# Substitutions in a minibinder against a DUF985 protein

The target is a DUF985 domain-containing protein from Bacteroidota, and the sequence here may be one domain of it. The site combines strands, loops and helical segments, mixing ring-bearing side chains with charged ones.

Target sequence: MQKQNDYMKKDASYWIKELKLKPHPEGGHYVETYKSQVYASENEVAQCKNRQQCASLIYYLLNKDECSAFHRLQSDEIWLFHAGSSLNIYLIEPTGNLRIEKLGSQPDREENLQVFVPANTWFAAELNQKDSYGLMSCLVSPGFEWQQFELAEKNKLLQEFPKHTVLINRLCKEKIN

Starting binder, a 63-residue minibinder: MTEEEVSKMNAKQLWKAYLRLMDRDDISDEEQTELTLGMIALYSGEATEEEAKELIKAVLRAR

This is the structural model for those sequences.
């Protein structure tokens, strides 16, 4: 008789506890596991900027109807699938066109194990299975800094991209009142 | 950033102040969680500007 014959599957609580994940302002939970000790050089003629670390890496988790609300970074970001539900990642390109990438474990069903989000692109994400979780890593290059993080203001984004009103209303952070 | 400067901030400035604090090298994991929850509460309207100022000042004073 198997001592662990319960069919308890790993859930969001398991990953939050085991990986020591904490809340993210965009939604979901995360933890930074790597910040490069290699620094990107800035051209001294171009601008006076602090040297940035070359890359950073987080675990990121969404549970059920949580979303990664529309946001953008001044760095490139790569999403790398680990476990759980597949996700849709919605990118509003500079032209205003919407691109949808599916992150997941089944490439024969048009899911990508990796999805690239270019710098300065508004994007959001949500799970395809709302009774599950999604676990992934997010690589950011140059390394993540909070001052480069921009959470979308819903009304401003609606004014800029009225063609995507339904999506923006669903996936921007809501203010109460 | 000083406590006096924080006392004069509006909500948009307080949001940026939260982000600046979270980038500091001397913020503990516990403090970063408190700051994140404070940011969410300010954005949602569950926290007032004065509550946000007090949290930010408390973190500054702990330095």
């Amino acid at each position: 008789m198997q001592k662990q014959n319960d069919y308890m599957k790993k859930d969001a609580s398991y990953w939050i506890k085991e990986l020591k994940l904490k809340p993210h302002p965009e939604g979901g939970h995360y933890v930074e596991t790597y910040k490069s000790q290699v620094y990107a050089s800035e051209n001294e003629v171009a601008q006076c900027k602090n040297r940035q670390q070359c890359a950073s890496l987080i675990y990121y988790l969404l549970n059920k109807d949580e979303c990664s609300a529309f946001h953008r970074l001044q760095s490139d970001e790569i999403w790398l699938f680990h476990a759980g539900s597949s996700l849709n990642i919605y990118l509003i390109e500079p032209t205003g066109n919407l691109r949808i990438e599916k992150l997941g474990s089944q490439p024969d069903r048009e899911e990508n194990l990796q999805v690239f989000v270019p710098a300065n692109t508004w994007f959001a994400a949500e799970l395809n299975q709302k009774d599950s979780y999604g676990l992934m890593s997010c690589l950011v290059s140059p390394g993540f800094e909070w001052q480069q993080f921009e959470l979308a203001e819903k009304n401003k984004l609606l004014q800029e991209f009225p063609k995507h009103t339904v999506l923006i209303n669903r996936l921007c952070k809501e203010k109460i009142n | 950033m000083t406590e006096e400067e924080v006392s004069k901030m509006n909500a948009k400035q307080l949001w940026k102040a939260y982000l600046r604090l979270m980038d500091r090298d001397d913020i503990s994991d516990e403090e970063q969680t408190e700051l994140t929850l404070g940011m969410i509460a300010l954005y949602s309207g569950e926290a007032t500007e004065e509550e946000a100022k007090e949290l930010i000042k408390a973190v500054l004073r702990a330095r």

All structures are computed, and every effect on binding comes from a calculated ranking rather than an experiment. Each design is compared with the parent, meaning the best design so far.

## D29T

What happens when Asp29, in the binder's third helix, becomes threonine? The design ranks lower, and the parent stays. Aspartate forms a salt bridge with the target's Lys22, whereas neutral threonine only grazes that lysine. The lost charge pairing probably accounts for the drop.

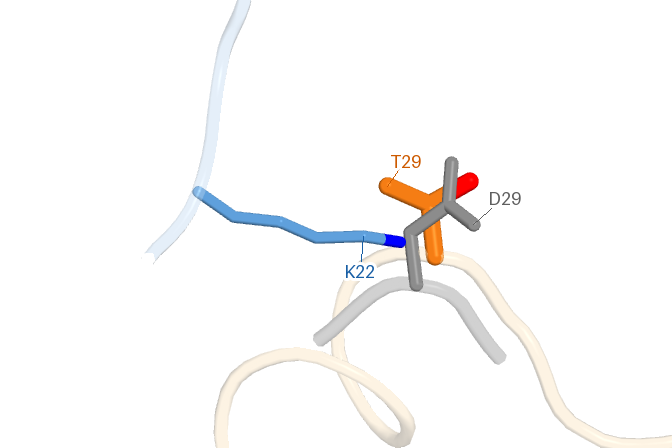
D29T beside the target's Lys22, with the old side chain gray, the new one orange and target residues blue. In every panel, a dashed line is a polar contact in that particular model; the text follows the consensus of the predictions, so the two can differ.

## D23R

How does arginine fare in place of Asp23, in the binder's second helix? It ranks far lower. Aspartate rests against the target's Glu145 and Trp146 and hydrogen-bonds to the backbone of Trp146 and Gln147, as well as to the Gln147 side chain. With arginine, no reliable binding arrangement emerges. A long, positive side chain is presumably a poor substitute for a compact hydrogen-bond acceptor.

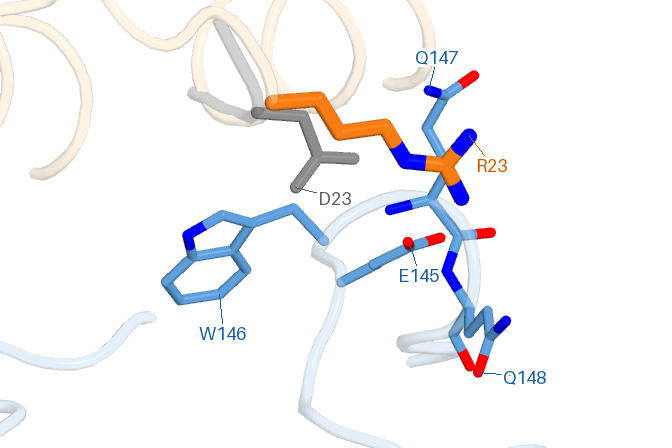
D23R laid onto the parent's pose, with the target's Glu145, Trp146, Gln147 and Gln148.

## D23E

And if binder position 23 keeps its charge but grows by one carbon? This design ranks lower. Glutamate retains the packing on the target's Glu145 and Trp146 and the bond to the Trp146 backbone, but loses the bonds to Gln147. The binder's Gln32 gains packing against the target's Lys22, without making up the difference. Reach seems to matter alongside charge.

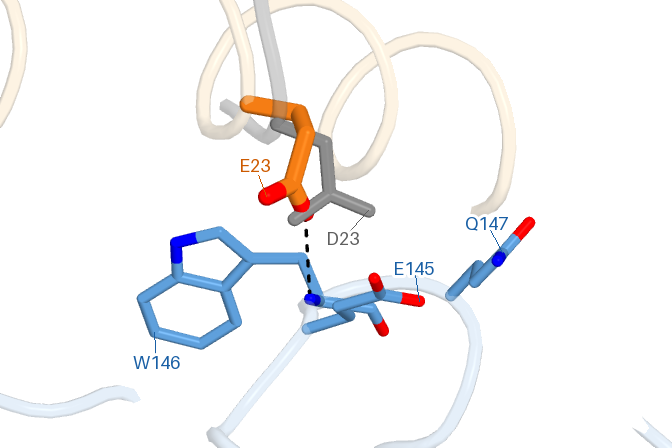
D23E with the target's Glu145, Trp146 and Gln147.

## L37M

What does methionine do in place of Leu37, in the binder's third helix? The ranking is about the same, so leucine stays. Both side chains lie against the target's Pro23, suggesting that either hydrophobic shape can cover this ring.

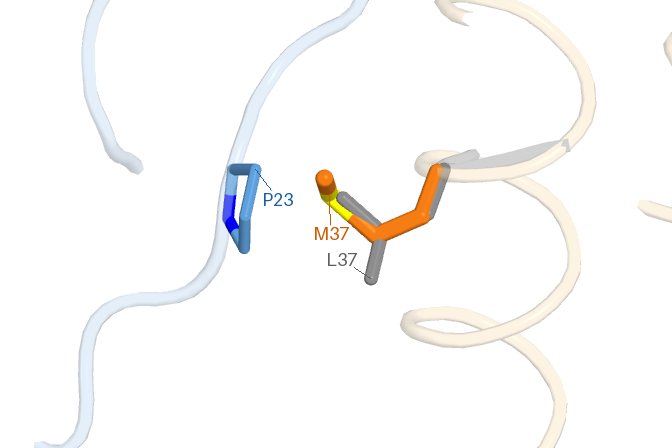
L37M beside the target's Pro23.

## E46R

What follows from reversing the charge of Glu46, in the loop after the binder's third helix? The design ranks far lower. Glutamate only brushes the target's Ile176, yet the arginine version cannot be placed on the target with confidence. So faint a contact does not explain the result.

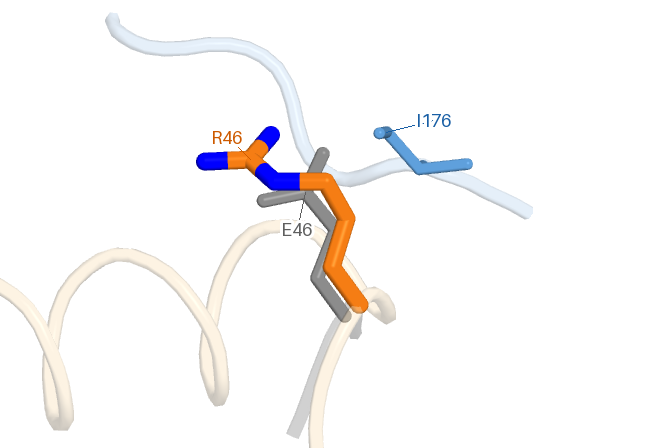
E46R overlaid on the parent's pose, near the target's Ile176.

## E46N

How does neutral asparagine compare with the binder's Glu46? It too ranks far lower, and its placement is uncertain. An added positive charge therefore cannot explain both results. Glutamate may contribute through long-range electrostatics or the binder's own structure, but its marginal contact with the target's Ile176 settles neither possibility.

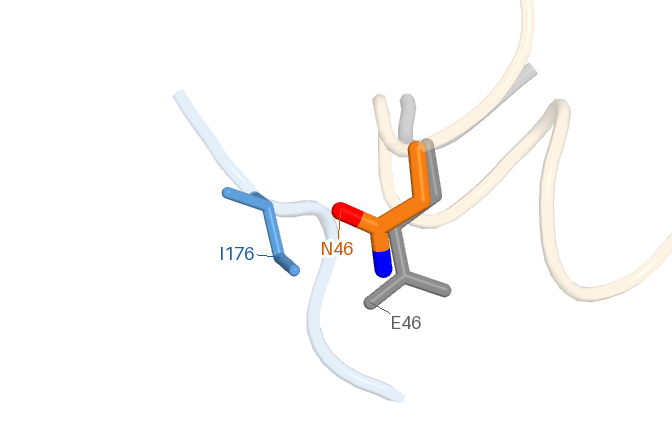
E46N laid onto the parent's pose, near the target's Ile176.

## D23S

What is the effect of a small, polar serine at binder position 23? The design falls far lower in the ranking, with no dependable model of the complex. Serine can hydrogen-bond, but its short, neutral side chain probably cannot reproduce aspartate's hold on the target's Trp146 and Gln147.

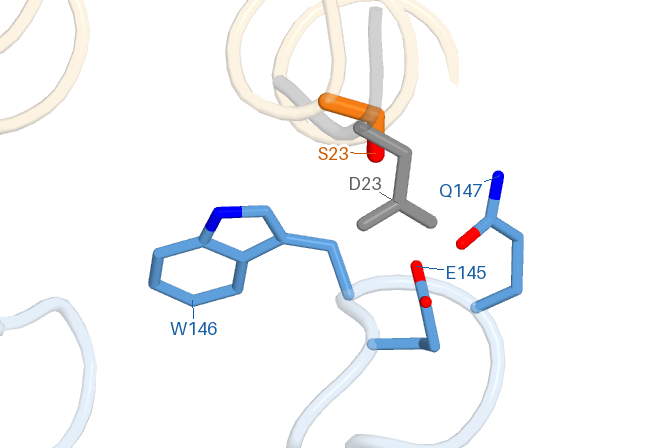
D23S with the target's Glu145, Trp146 and Gln147.

## M22F

Where does phenylalanine rank as a replacement for Met22, in the binder's second helix? It ranks far lower. Methionine nestles against the target's Trp146, while the phenylalanine design has no well-defined position on the target. Aromatic rings often pair well, but a rigid ring may not fit where a flexible chain does.

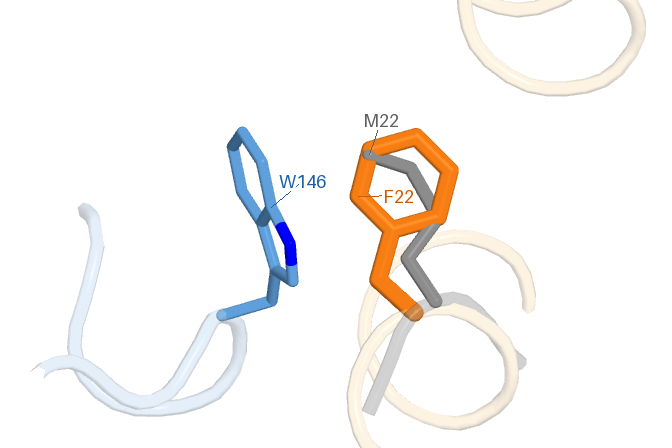
M22F overlaid on the parent's pose, beside the target's Trp146.

## S44T

What comes of adding a methyl group to Ser44, in the binder's third helix? The ranking is essentially unchanged, and serine is kept. Both residues make a backbone-to-backbone hydrogen bond with the target's Ile176, which needs no particular side chain. Threonine also packs against Ile176, to no evident benefit.

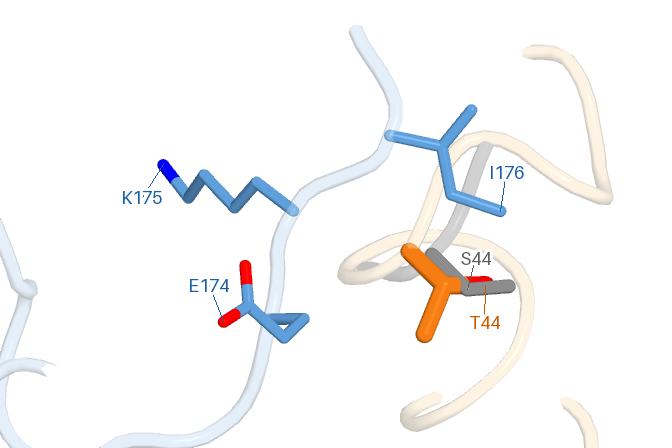
S44T with the target's Glu174, Lys175 and Ile176.

## T36V

What if Thr36, in the binder's third helix, becomes the similarly shaped valine? The design ranks far lower. Threonine sits against the target's Pro23, His24 and Pro25, but valine yields no trustworthy arrangement. Since the substitution trades a hydroxyl for a methyl, the polar group probably matters, though the parent's contacts do not show how.

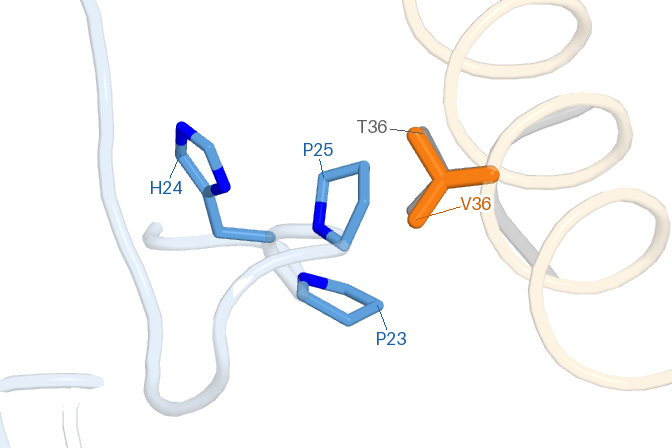
T36V with the target's Pro23, His24 and Pro25.

## I40R

How does arginine do in place of Ile40, in the same binder helix? This design ranks higher and becomes the parent. Isoleucine packs against the target's Pro25, whereas arginine hydrogen-bonds to the backbone of the target's His24 and Gly28. Its long side chain ends in hydrogen-bond donors suited to backbone carbonyls, which likely explains the gain. It comes despite the binder's Asp23 losing its bond to the target's Gln147 side chain.

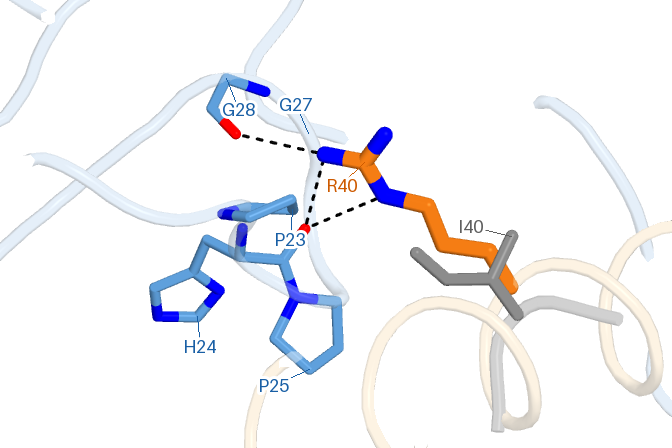
I40R with the target's Pro23, His24, Pro25, Gly27 and Gly28.

## Y43R

With I40R in place, what does arginine do at Tyr43, in the binder's third helix? The design ranks about level with the parent, so tyrosine stays. Tyrosine packs against the target's Leu151, Glu174 and Lys175, and hydrogen-bonds to the backbone of Ala152 and Lys175. Arginine gives up the Lys175 contacts but keeps the rest, adding a salt bridge with Glu174 and a bond to the Lys173 backbone. Gains and losses appear to cancel.

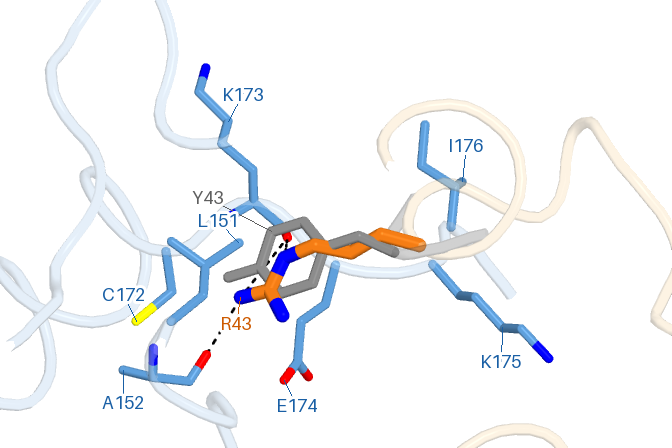
Y43R with the target's Leu151, Ala152 and Cys172 through Ile176.

## D23H

What happens with histidine at binder position 23? The design ranks far lower. Histidine touches the target's Trp146 and Gln147 and hydrogen-bonds to the Gln147 side chain, but loses aspartate's backbone bonds and its packing on Glu145.

Elsewhere, the binder's Lys12 gains a salt bridge with the target's Glu153, and the binder's Trp15 and Tyr18 meet the target's Pro25 as Met39 leaves it. These additions apparently cannot replace aspartate's grip on the backbone.

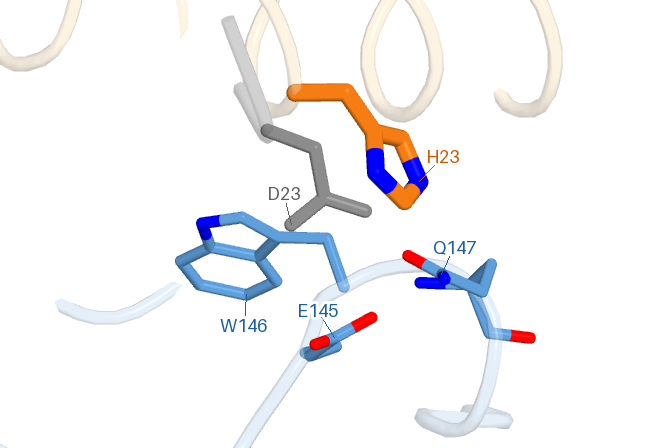
D23H with the target's Glu145, Trp146 and Gln147.

## L19A

What results from trimming Leu19, in the binder's second helix, to alanine? The design ranks higher, and L19A joins I40R in the parent. Leucine contacts the target's Trp146, while alanine meets both Trp146 and Gln147.

Nearby, the binder's Trp15 gains packing on the target's Phe149, Arg20 on Gln147, and Asp23 recovers its bond to the Gln147 side chain. The binder's Thr33 loses its packing on the target's Pro23, and Thr36 on Pro23 and His24. The smaller residue may let the second helix settle more favorably, at some cost to the third.

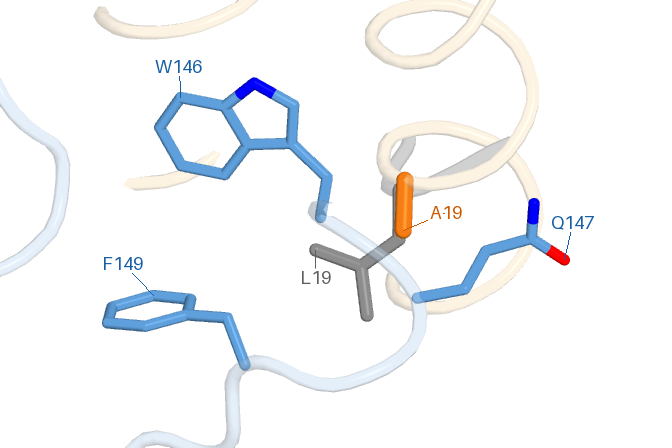
L19A with the target's Trp146, Gln147 and Phe149.

## Q32E

How does the design respond when Gln32, in the binder's third helix, becomes glutamate? It ranks higher, and Q32E is carried forward too. Glutamine hydrogen-bonds to the target's Lys22. Glutamate packs against that lysine, forms a salt bridge with it and hydrogen-bonds to the target's Tyr30. The binder's Arg40 also gains packing on the target's Pro25. As with Asp29, a negative charge seems well matched to Lys22.

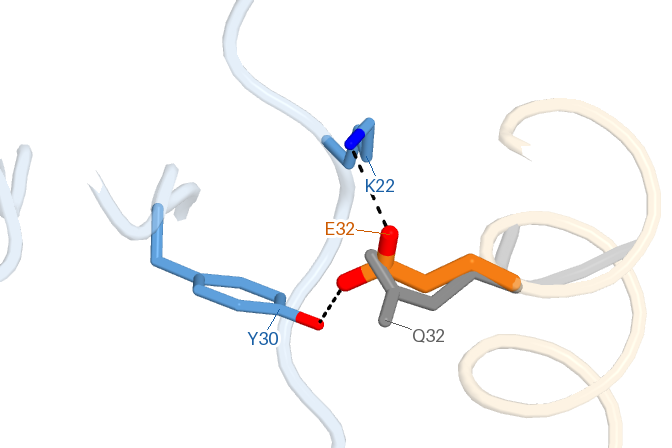
Q32E with the target's Lys22 and Tyr30.

## A19Y

What does a large tyrosine do at binder position 19, now alanine? The ranking hardly moves, and alanine remains. Tyrosine keeps the contact with the target's Trp146 and exchanges Gln147 for Phe149.

The binder's Trp15 shifts from the target's Phe149 to Pro25, which Tyr18 also reaches, and Thr36 regains packing on Pro23. Meanwhile the binder's Arg20 loses its packing on Gln147, and Asp23 on Glu145. Small size is thus not essential here, since a ring seems to support a different, comparable fit.

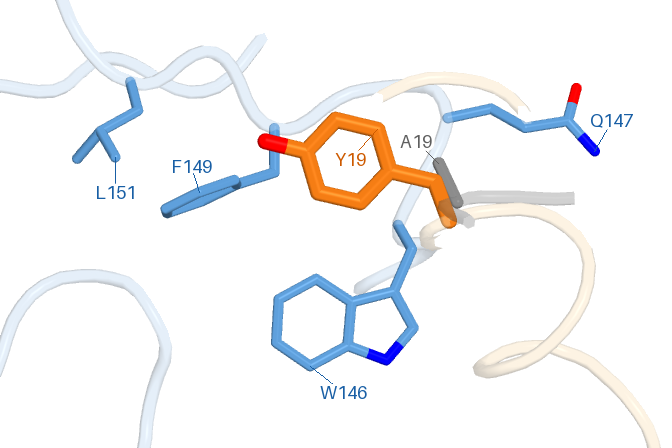
A19Y with the target's Trp146, Gln147, Phe149 and Leu151.

## Y43R with L19A and Q32E present

How does arginine at binder position 43 fare in the current parent? This time it ranks far lower, so tyrosine is retained. Tyrosine packs against the target's Leu151, Lys173 and Glu174 and bonds to the backbone of Ala152 and Glu174. Arginine keeps only the Leu151 contact. The binder's Thr36 also loses packing on the target's Trp146, and Arg40 on Pro25.

Arginine's earlier compensating bonds are absent, perhaps because the binder now sits differently. Whether L19A, Q32E or both are responsible is unresolved.

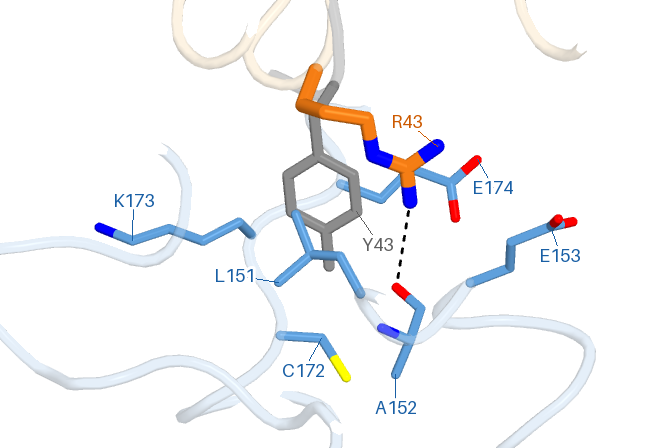
Y43R with the target's Leu151, Ala152, Glu153, Cys172, Lys173 and Glu174.

## The resulting binder

The best design combines I40R, L19A and Q32E. It ranks far higher than the start, and its interface is predicted with confidence.

Final sequence: MTEEEVSKMNAKQLWKAYARLMDRDDISDEEETELTLGMRALYSGEATEEEAKELIKAVLRAR

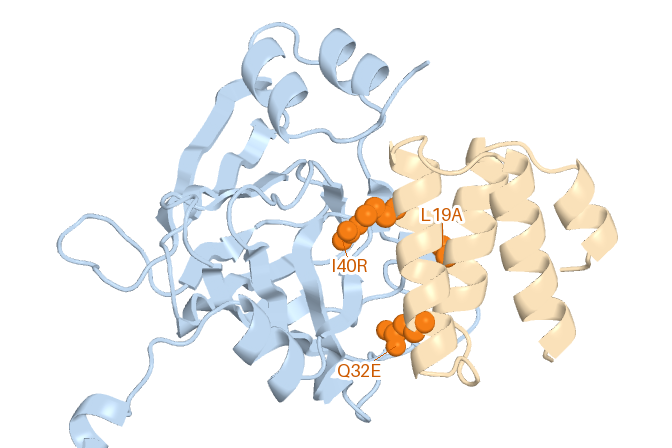
The whole final complex, with the target pale blue, the binder pale orange and side chains that differ from the start as orange spheres.

## What this target wants

On the binder's second helix, the predictions favor aspartate at 23, bonded to the backbone of the target's Trp146 and Gln147. Glutamate ranks lower there, and arginine, serine and histidine far lower. Against the target's Trp146, they favor methionine over phenylalanine at 22 and alanine over leucine at 19, where tyrosine does about as well as alanine. The binder's Trp15 and Arg20 add packing, though neither is varied.

On the third helix, they favor acids at 29 and 32 facing the target's Lys22, and arginine at 40 reaching the backbone of His24 and Gly28. Position 36 prefers threonine to valine, possibly because its hydroxyl can hydrogen-bond, as Thr36 does to the target's Pro23 backbone in the final model. Tyrosine is the safer choice at 43, against the target's Leu151, Lys173 and Glu174. In the starting binder, position 37 tolerates leucine or methionine, and 44 serine or threonine.

Finally, the predictions favor keeping the binder's Glu46 despite its faint contact. They also caution against assuming that a substitution harmless in one parent, such as Y43R, remains so in another.